The target is a ComEA family DNA-binding protein from an unclassified Stenotrophomonas, possibly just one domain of it.

Target sequence: MGLLLSGAAWTAERININTADAAALEQGLTNVGPVKAQAIVTYRRQHGPFLRVEDLTRVKGIGTATVERNRQRMTVGTRQAPTAAPSRQDVPAPVPRR

Starting antibody Fv, numbered sequentially along each chain: VH: QVQLVQSGAEVKKPGESVKVSCKASGYTSTSDFIHWVRQAPGQGLEWMGWIDLGDGSTQYNEKFKGRVTITADKSTSTAYMELSSLRSEDTAVYYCARERNGNYYWGQGTTVTVSS VL: DIQMTQSPSSLSASVGDRVTITCKASQNVDDDLAWYQQKPGKAPKLLISSATSLQSGVPSRFSGSGSGTDFTLTISSLQPEDFATYFCQQDYDLPFTFGQGTKVEIK

Folding the sequences together gives this model.
Amino acid sequence: MGLLLSGAAWTAERININTADAAALEQGLTNVGPVKAQAIVTYRRQHGPFLRVEDLTRVKGIGTATVERNRQRMTVGTRQAPTAAPSRQDVPAPVPRR
Amino acid sequence: QVQLVQSGAEVKKPGESVKVSCKASGYTSTSDFIHWVRQAPGQGLEWMGWIDLGDGSTQYNEKFKGRVTITADKSTSTAYMELSSLRSEDTAVYYCARERNGNYYWGQGTTVTVSS
Amino acid sequence: DIQMTQSPSSLSASVGDRVTITCKASQNVDDDLAWYQQKPGKAPKLLISSATSLQSGVPSRFSGSGSGTDFTLTISSLQPEDFATYFCQQDYDLPFTFGQGTKVEIK
Repeated sequence: MGLLLSGAAWTAERININTADAAALEQGLTNVGPVKAQAIVTYRRQHGPFLRVEDLTRVKGIGTATVERNRQRMTVGTRQAPTAAPSRQDVPAPVPRR
Repeated sequence: QVQLVQSGAEVKKPGESVKVSCKASGYTSTSDFIHWVRQAPGQGLEWMGWIDLGDGSTQYNEKFKGRVTITADKSTSTAYMELSSLRSEDTAVYYCARERNGNYYWGQGTTVTVSS
Repeated sequence: DIQMTQSPSSLSASVGDRVTITCKASQNVDDDLAWYQQKPGKAPKLLISSATSLQSGVPSRFSGSGSGTDFTLTISSLQPEDFATYFCQQDYDLPFTFGQGTKVEIK
């Protein structure tokens, strides 16, 4: 299906690497397949949110080439203090448009 | 089928600039990257940089930073690489390569000779 | 920069021989390693991506193995059209870097 959405309406939205699920990461990021997408999610659950998009290189399988390919497609959003808030399954994540 | 056609051979003197073009035909897509890679005579390949056709952003090998400029014109499906302040060691074949999802389609190469 | 070192720099072989070319990265590149074939006067041709993934249209006699820092390209039974120079390339970190090449010549 061609996206005849006149893609201009969607050009400003970046993928939040701290809230997007693995499917959204895989779909929205170039050279990020299912394994790397899950590795991103696993890493941030174990180590807390990324502070900068460059910190993706701490994830196994992600080097600077992947970060730079996607720099304009990613954001870390507004970082909140580490929290005793509900687990990620209790917080609705923004869903990338399909 | 994507086909890339590069501009013809160039002979330059030290201190001059060269601008090599790379025109895509057949397919056109704004989700691809265009890379520039060079190869000095009898030598290996050296990555110079890329342009993301989707948003126009560039990355350069720091070795060439300040001397190389990569641009694209979507209306003509043409990418360009300009190398300034040429030296004799810039004598090489310059390739463009279009990348889509890990696949690469290479142009035929453009020979640039820099000599006094 | 990640340096890519190929071995050997050249070799002579006969049709039907098994040929092995190695590539060593100066630091980890996971499986982000490609193999290219280049014939004189021609652009490089991608044979293998992601260390082991054979590109469409590439004969099955070509195979890749390895991960991390040590990689191998194997041609199981060399054919006349395989006499060329072979390069490895990492696309894990910028800048992308290539090995110096291995020239495979007919004996």

All structures and binding outcomes here are computer predictions, not measurements.

## Candidate 1

Q: Light-chain F96, in CDR-L3, rests against target A65. What does F96L do?

A: Computed binding goes up, and this becomes the template, the design that later mutations build on. L96 only grazes target A65 and R69. The contacts do not explain the gain, though a smaller side chain may fit more easily beside this helix.

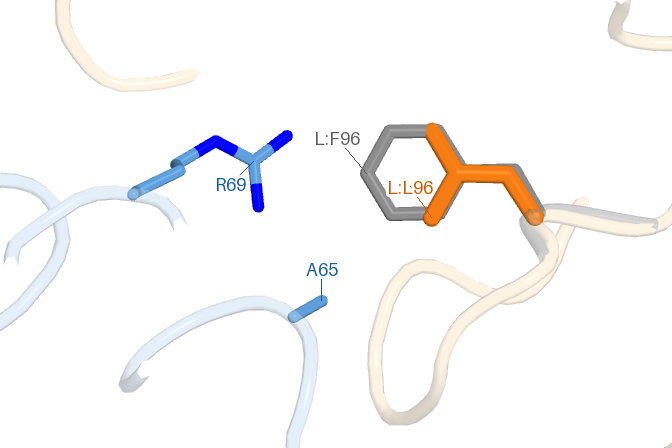
Light-chain F96L near target A65 and R69, with the old side chain gray, the new one orange and target residues blue. Each close-up shows one of several predicted models, with close polar atoms joined by dashes; the text goes by what most predictions agree on, which may be fewer bonds.

## Candidate 2

Q: Heavy-chain D55 (CDR-H2) touches target Q72. Light-chain Y92 (CDR-L3) lies along target G61, I62 and G63, with backbone hydrogen bonds to T64 and A65. How do D55K and Y92L fare together?

A: The pair is predicted to be helpful, and both enter the template. K55 reaches target R73 as well as Q72, and the heavy-chain T30 backbone gains a hydrogen bond to R73. L92 keeps the tyrosine's contacts, so these need no aromatic ring. Neither mutation can be credited alone.

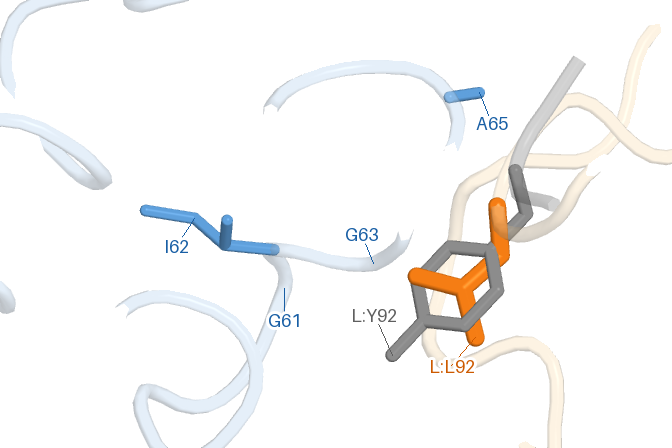
Light-chain Y92L beside target G61, I62, G63 and A65.

## Candidate 3

Q: Heavy-chain T30 (CDR-H1) bonds to target R73 through its backbone. Light-chain L94 (CDR-L3) does the same with target T64 and sits against A65 and E68. What follows from T30L with L94R?

A: Computed binding goes down sharply, and the template stands. The pose shifts: R94 forms a salt bridge with target E26, L30 has no stable contact, and heavy-chain K55 loses R73. The new ion pair apparently cannot replace the original fit, though either mutation could be responsible.

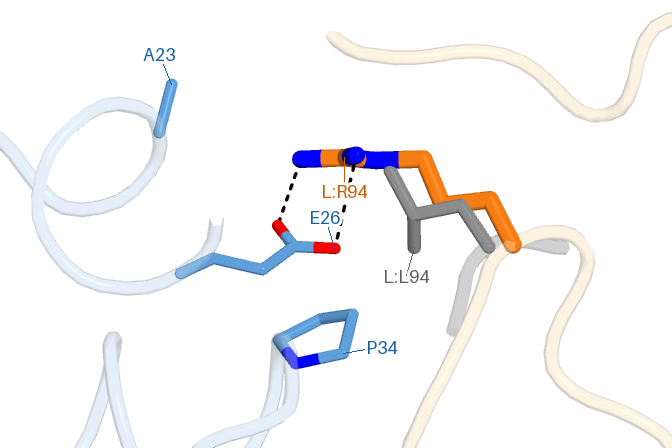
Light-chain L94R with target A23, E26 and P34, the old binder overlaid on the new pose.

## Candidate 4

Q: Light-chain D32, in CDR-L1, forms a salt bridge with target K36. What is the effect of D32I?

A: Predicted binding goes up, so I32 joins the template. It settles against target G61, while heavy-chain E99 gains a hydrogen bond to target N31. Covering the glycine loop with a nonpolar group may be worth more than a salt bridge that competes with water.

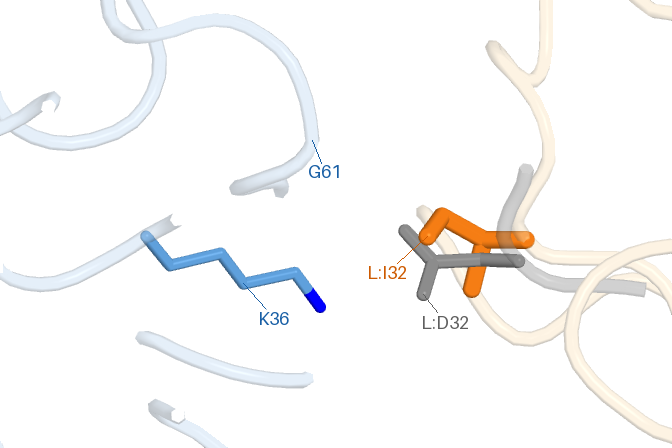
Light-chain D32I with target K36 and G61.

## Candidate 5

Q: Light-chain D91, in CDR-L3, makes a salt bridge with target R69. What happens with D91Q?

A: The mutation is predicted to be very harmful and is dropped. Q91 merely brushes target A65, and heavy-chain Y104 also loses its hydrogen bond to R69. The aspartate probably holds that arginine in place for other partners.

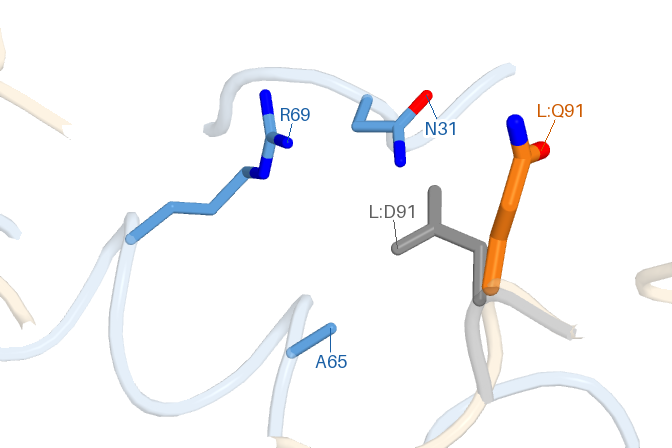
Light-chain D91Q among target N31, A65 and R69.

## Candidate 6

Q: Heavy-chain F33, in CDR-H1, lies against target T30 and R69. How does adding a hydroxyl, F33Y, play out?

A: Computed binding goes down, so F33 stays. Y33 still touches target R69 and hydrogen-bonds to its backbone and to R73. However, contact with target T30 goes, and heavy-chain K55 loses R73. The new bonds may not repay the disturbed packing.

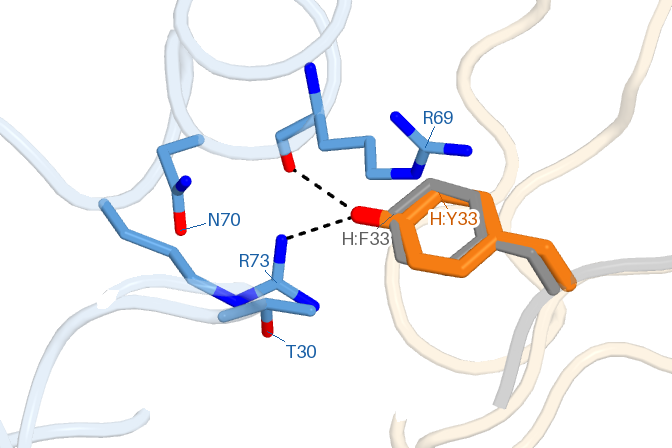
Heavy-chain F33Y with target T30, R69, N70 and R73.

## Candidate 7

Q: What does F33Q do to the same heavy-chain ring, which touches target T30 and R69?

A: Predicted binding goes down steeply, and the template is unchanged. Q33 contacts and hydrogen-bonds to target R69 but leaves T30. A flexible amide seems a poor substitute for a flat, nonpolar face against the arginine.

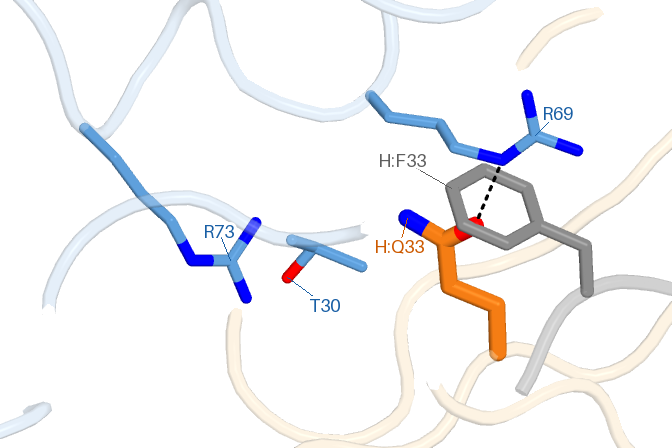
Heavy-chain F33Q near target T30, R69 and R73.

## Candidate 8

Q: Light-chain D91 pairs with target R69. What comes of D91N, similar in shape but uncharged?

A: It is predicted to be harmful, though less so than glutamine, and is not kept. N91 holds a hydrogen bond to R69 in place of the salt bridge. This suggests that aspartate's shape and charge both matter.

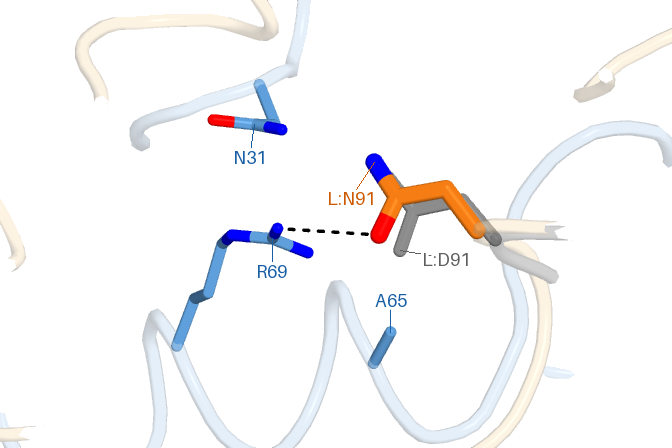
Light-chain D91N with target N31, A65 and R69.

## Candidate 9

Q: Heavy-chain Q59, in CDR-H2, touches and hydrogen-bonds to target E68. What does Q59K bring?

A: Computed binding stays about level, and the template keeps Q59. K59 remains against E68 and forms a salt bridge. The added attraction may be offset by the cost of shedding water from both charges.

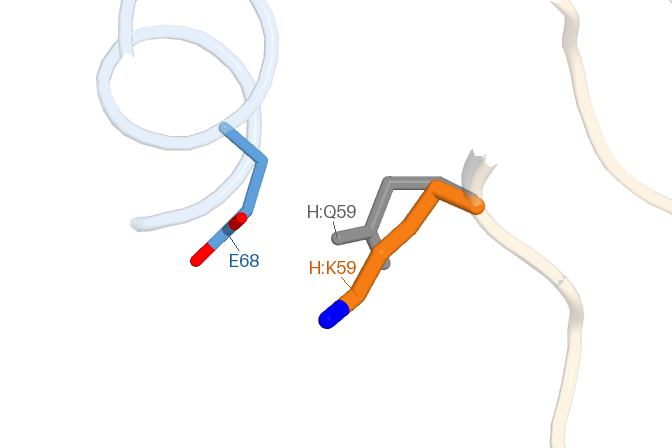
Heavy-chain Q59K beside target E68.

## Candidate 10

Q: Light-chain L96 grazes target A65 and R69. How does the reversal, L96F, fare in the current template?

A: Computed binding goes down, so leucine remains. F96 rests on A65 again and light-chain D30 gains contact with target K60, but light-chain D93 loses a hydrogen bond to target T64. The ring may nudge CDR-L3 out of its preferred position, consistent with candidate 1.

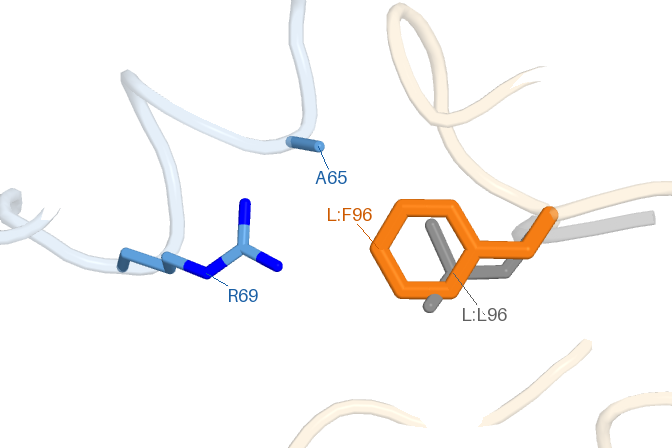
Light-chain L96F near target A65 and R69.

## Candidate 11

Q: In CDR-L1, light-chain D30 and I32 both touch target G61, and D30 hydrogen-bonds to its backbone. What do D30F and I32W do together?

A: They are predicted to be very harmful, and neither is kept. F30 lies against target K60 and G61, while W32 meets N31 and K36 and bonds to the G61 backbone. The pose shifts, separating heavy-chain K55 from target R73, heavy-chain E99 from N31, and light-chain L92 from G61. The combined bulk is probably too much here.

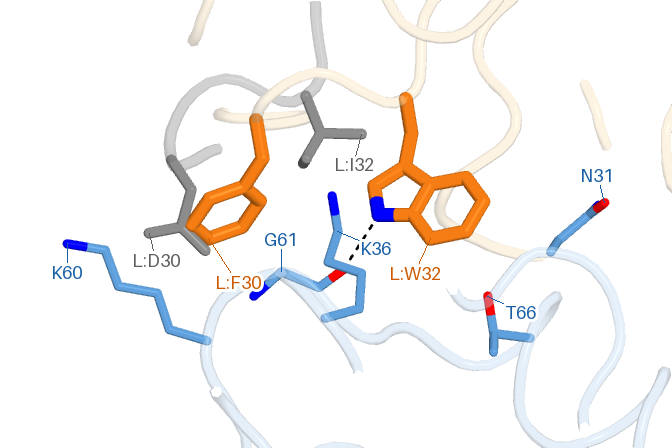
Light-chain D30F and I32W with target N31, K36, K60, G61 and T66.

## Candidate 12

Q: Heavy-chain D52 (CDR-H2) forms a salt bridge with target R73. Heavy-chain E99 (CDR-H3) forms one with R69 and hydrogen-bonds to N31. What results from D52G plus E99L?

A: Predicted binding goes down heavily, leaving the template as it was. The complex cannot be modelled reliably, so new contacts are unknown. Removing acidic partners from both arginines is the likely cause, but each mutation's share is unclear.

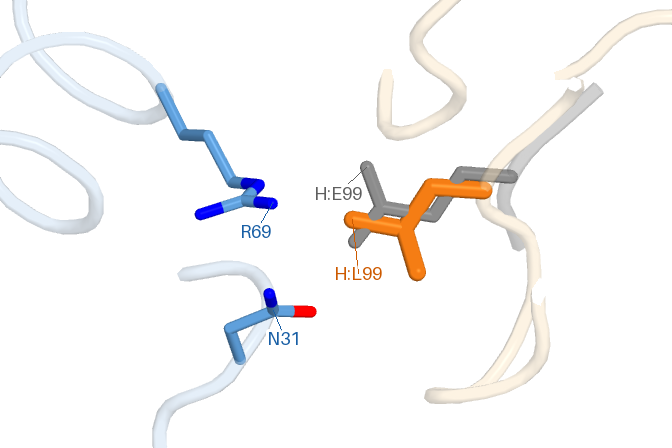
Heavy-chain E99L near target N31 and R69, the variant overlaid on the earlier design's pose.

## Candidate 13

Q: Heavy-chain K55 sits against target Q72 and R73. What is the outcome of K55L?

A: The swap is predicted to be harmless but no real gain, so K55 stays. L55 touches the same residues, suggesting that lysine contributes its hydrocarbon stretch rather than its charge.

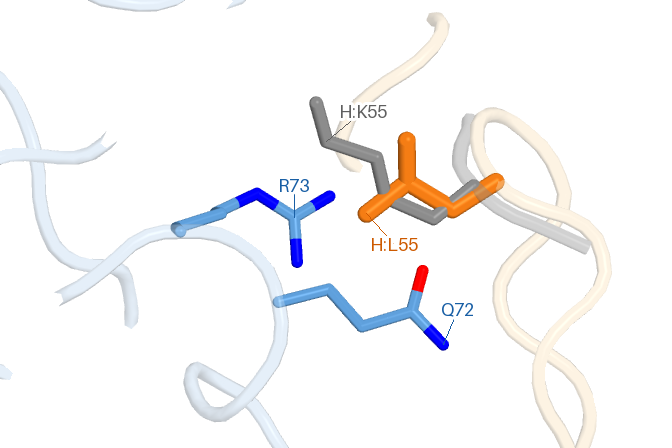
Heavy-chain K55L beside target Q72 and R73.

## Candidate 14

Q: Light-chain D30 bonds to the target G61 backbone, and light-chain D91 pairs with target R69. How do D30S and D91T perform together?

A: Computed binding goes far down, and both are discarded. S30 only skims target K60 and G61, and T91 skims A65. Heavy-chain Y104 loses target R69, heavy-chain K55 loses R73, and light-chain I32 loses G61. Given the other substitutions at 91, losing that aspartate could explain much of this; the effect of D30S alone is unknown.

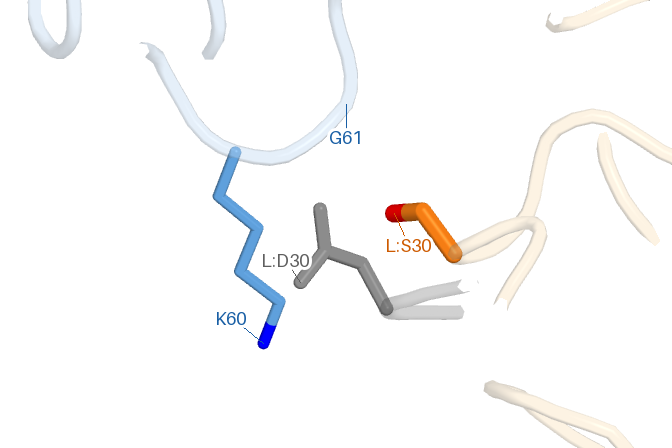
Light-chain D30S near target K60 and G61.

## Candidate 15

Q: Heavy-chain F33 contacts target T30 and R69. What about a smaller nonpolar residue, F33V?

A: It is predicted to be harmful, and F33 is retained. V33 makes no lasting target contact, and heavy-chain K55 loses R73. Valine is probably too short. All three replacements lose target T30, which points to phenylalanine's particular fit.

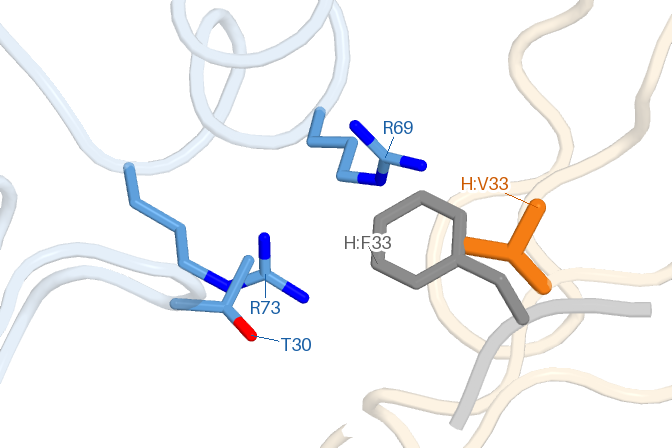
Heavy-chain F33V with target T30, R69 and R73.

## What the target wants

The best design is candidate 4, carrying heavy-chain D55K and light-chain D32I, Y92L and F96L. Its interface is modelled with confidence, and its predicted binding is far above the starting antibody's.

Final sequence: VH: QVQLVQSGAEVKKPGESVKVSCKASGYTSTSDFIHWVRQAPGQGLEWMGWIDLGKGSTQYNEKFKGRVTITADKSTSTAYMELSSLRSEDTAVYYCARERNGNYYWGQGTTVTVSS VL: DIQMTQSPSSLSASVGDRVTITCKASQNVDDILAWYQQKPGKAPKLLISSATSLQSGVPSRFSGSGSGTDFTLTISSLQPEDFATYFCQQDLDLPLTFGQGTKVEIK

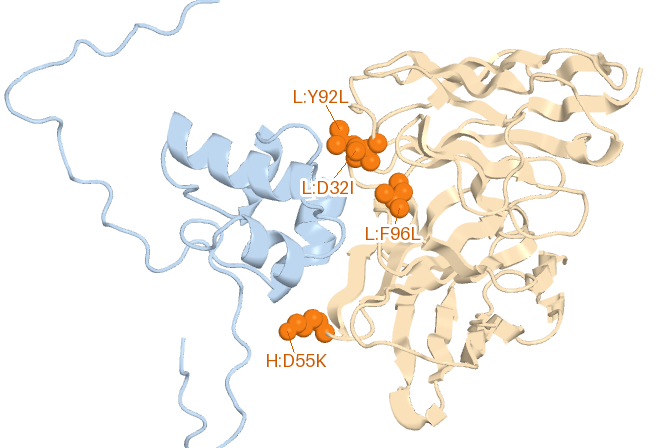
The final complex, with the target pale blue, the binder pale orange and side chains that differ from the start as orange spheres.

The predictions favor surrounding target R69 with an aspartate at light-chain 91 and a phenylalanine at heavy-chain 33, supported by heavy-chain W50, E99 and Y104. Heavy-chain D52 supplies an acid for target R73, though it and E99 were only tested together. Heavy-chain 55 accepts lysine or leucine against target Q72 and R73, and heavy-chain 59 accepts glutamine or lysine against E68.

Along target G61 to A65, the predictions favor medium-sized nonpolar side chains, as in light-chain I32, L92, L94 and L96, with hydrogen bonds from light-chain D30, D93 and the CDR-L3 backbone. They argue against neutralizing the acids that face the arginines, replacing heavy-chain F33, or crowding CDR-L1 with paired aromatic rings. An added hydrogen bond or salt bridge is not expected to help if it costs the existing fit.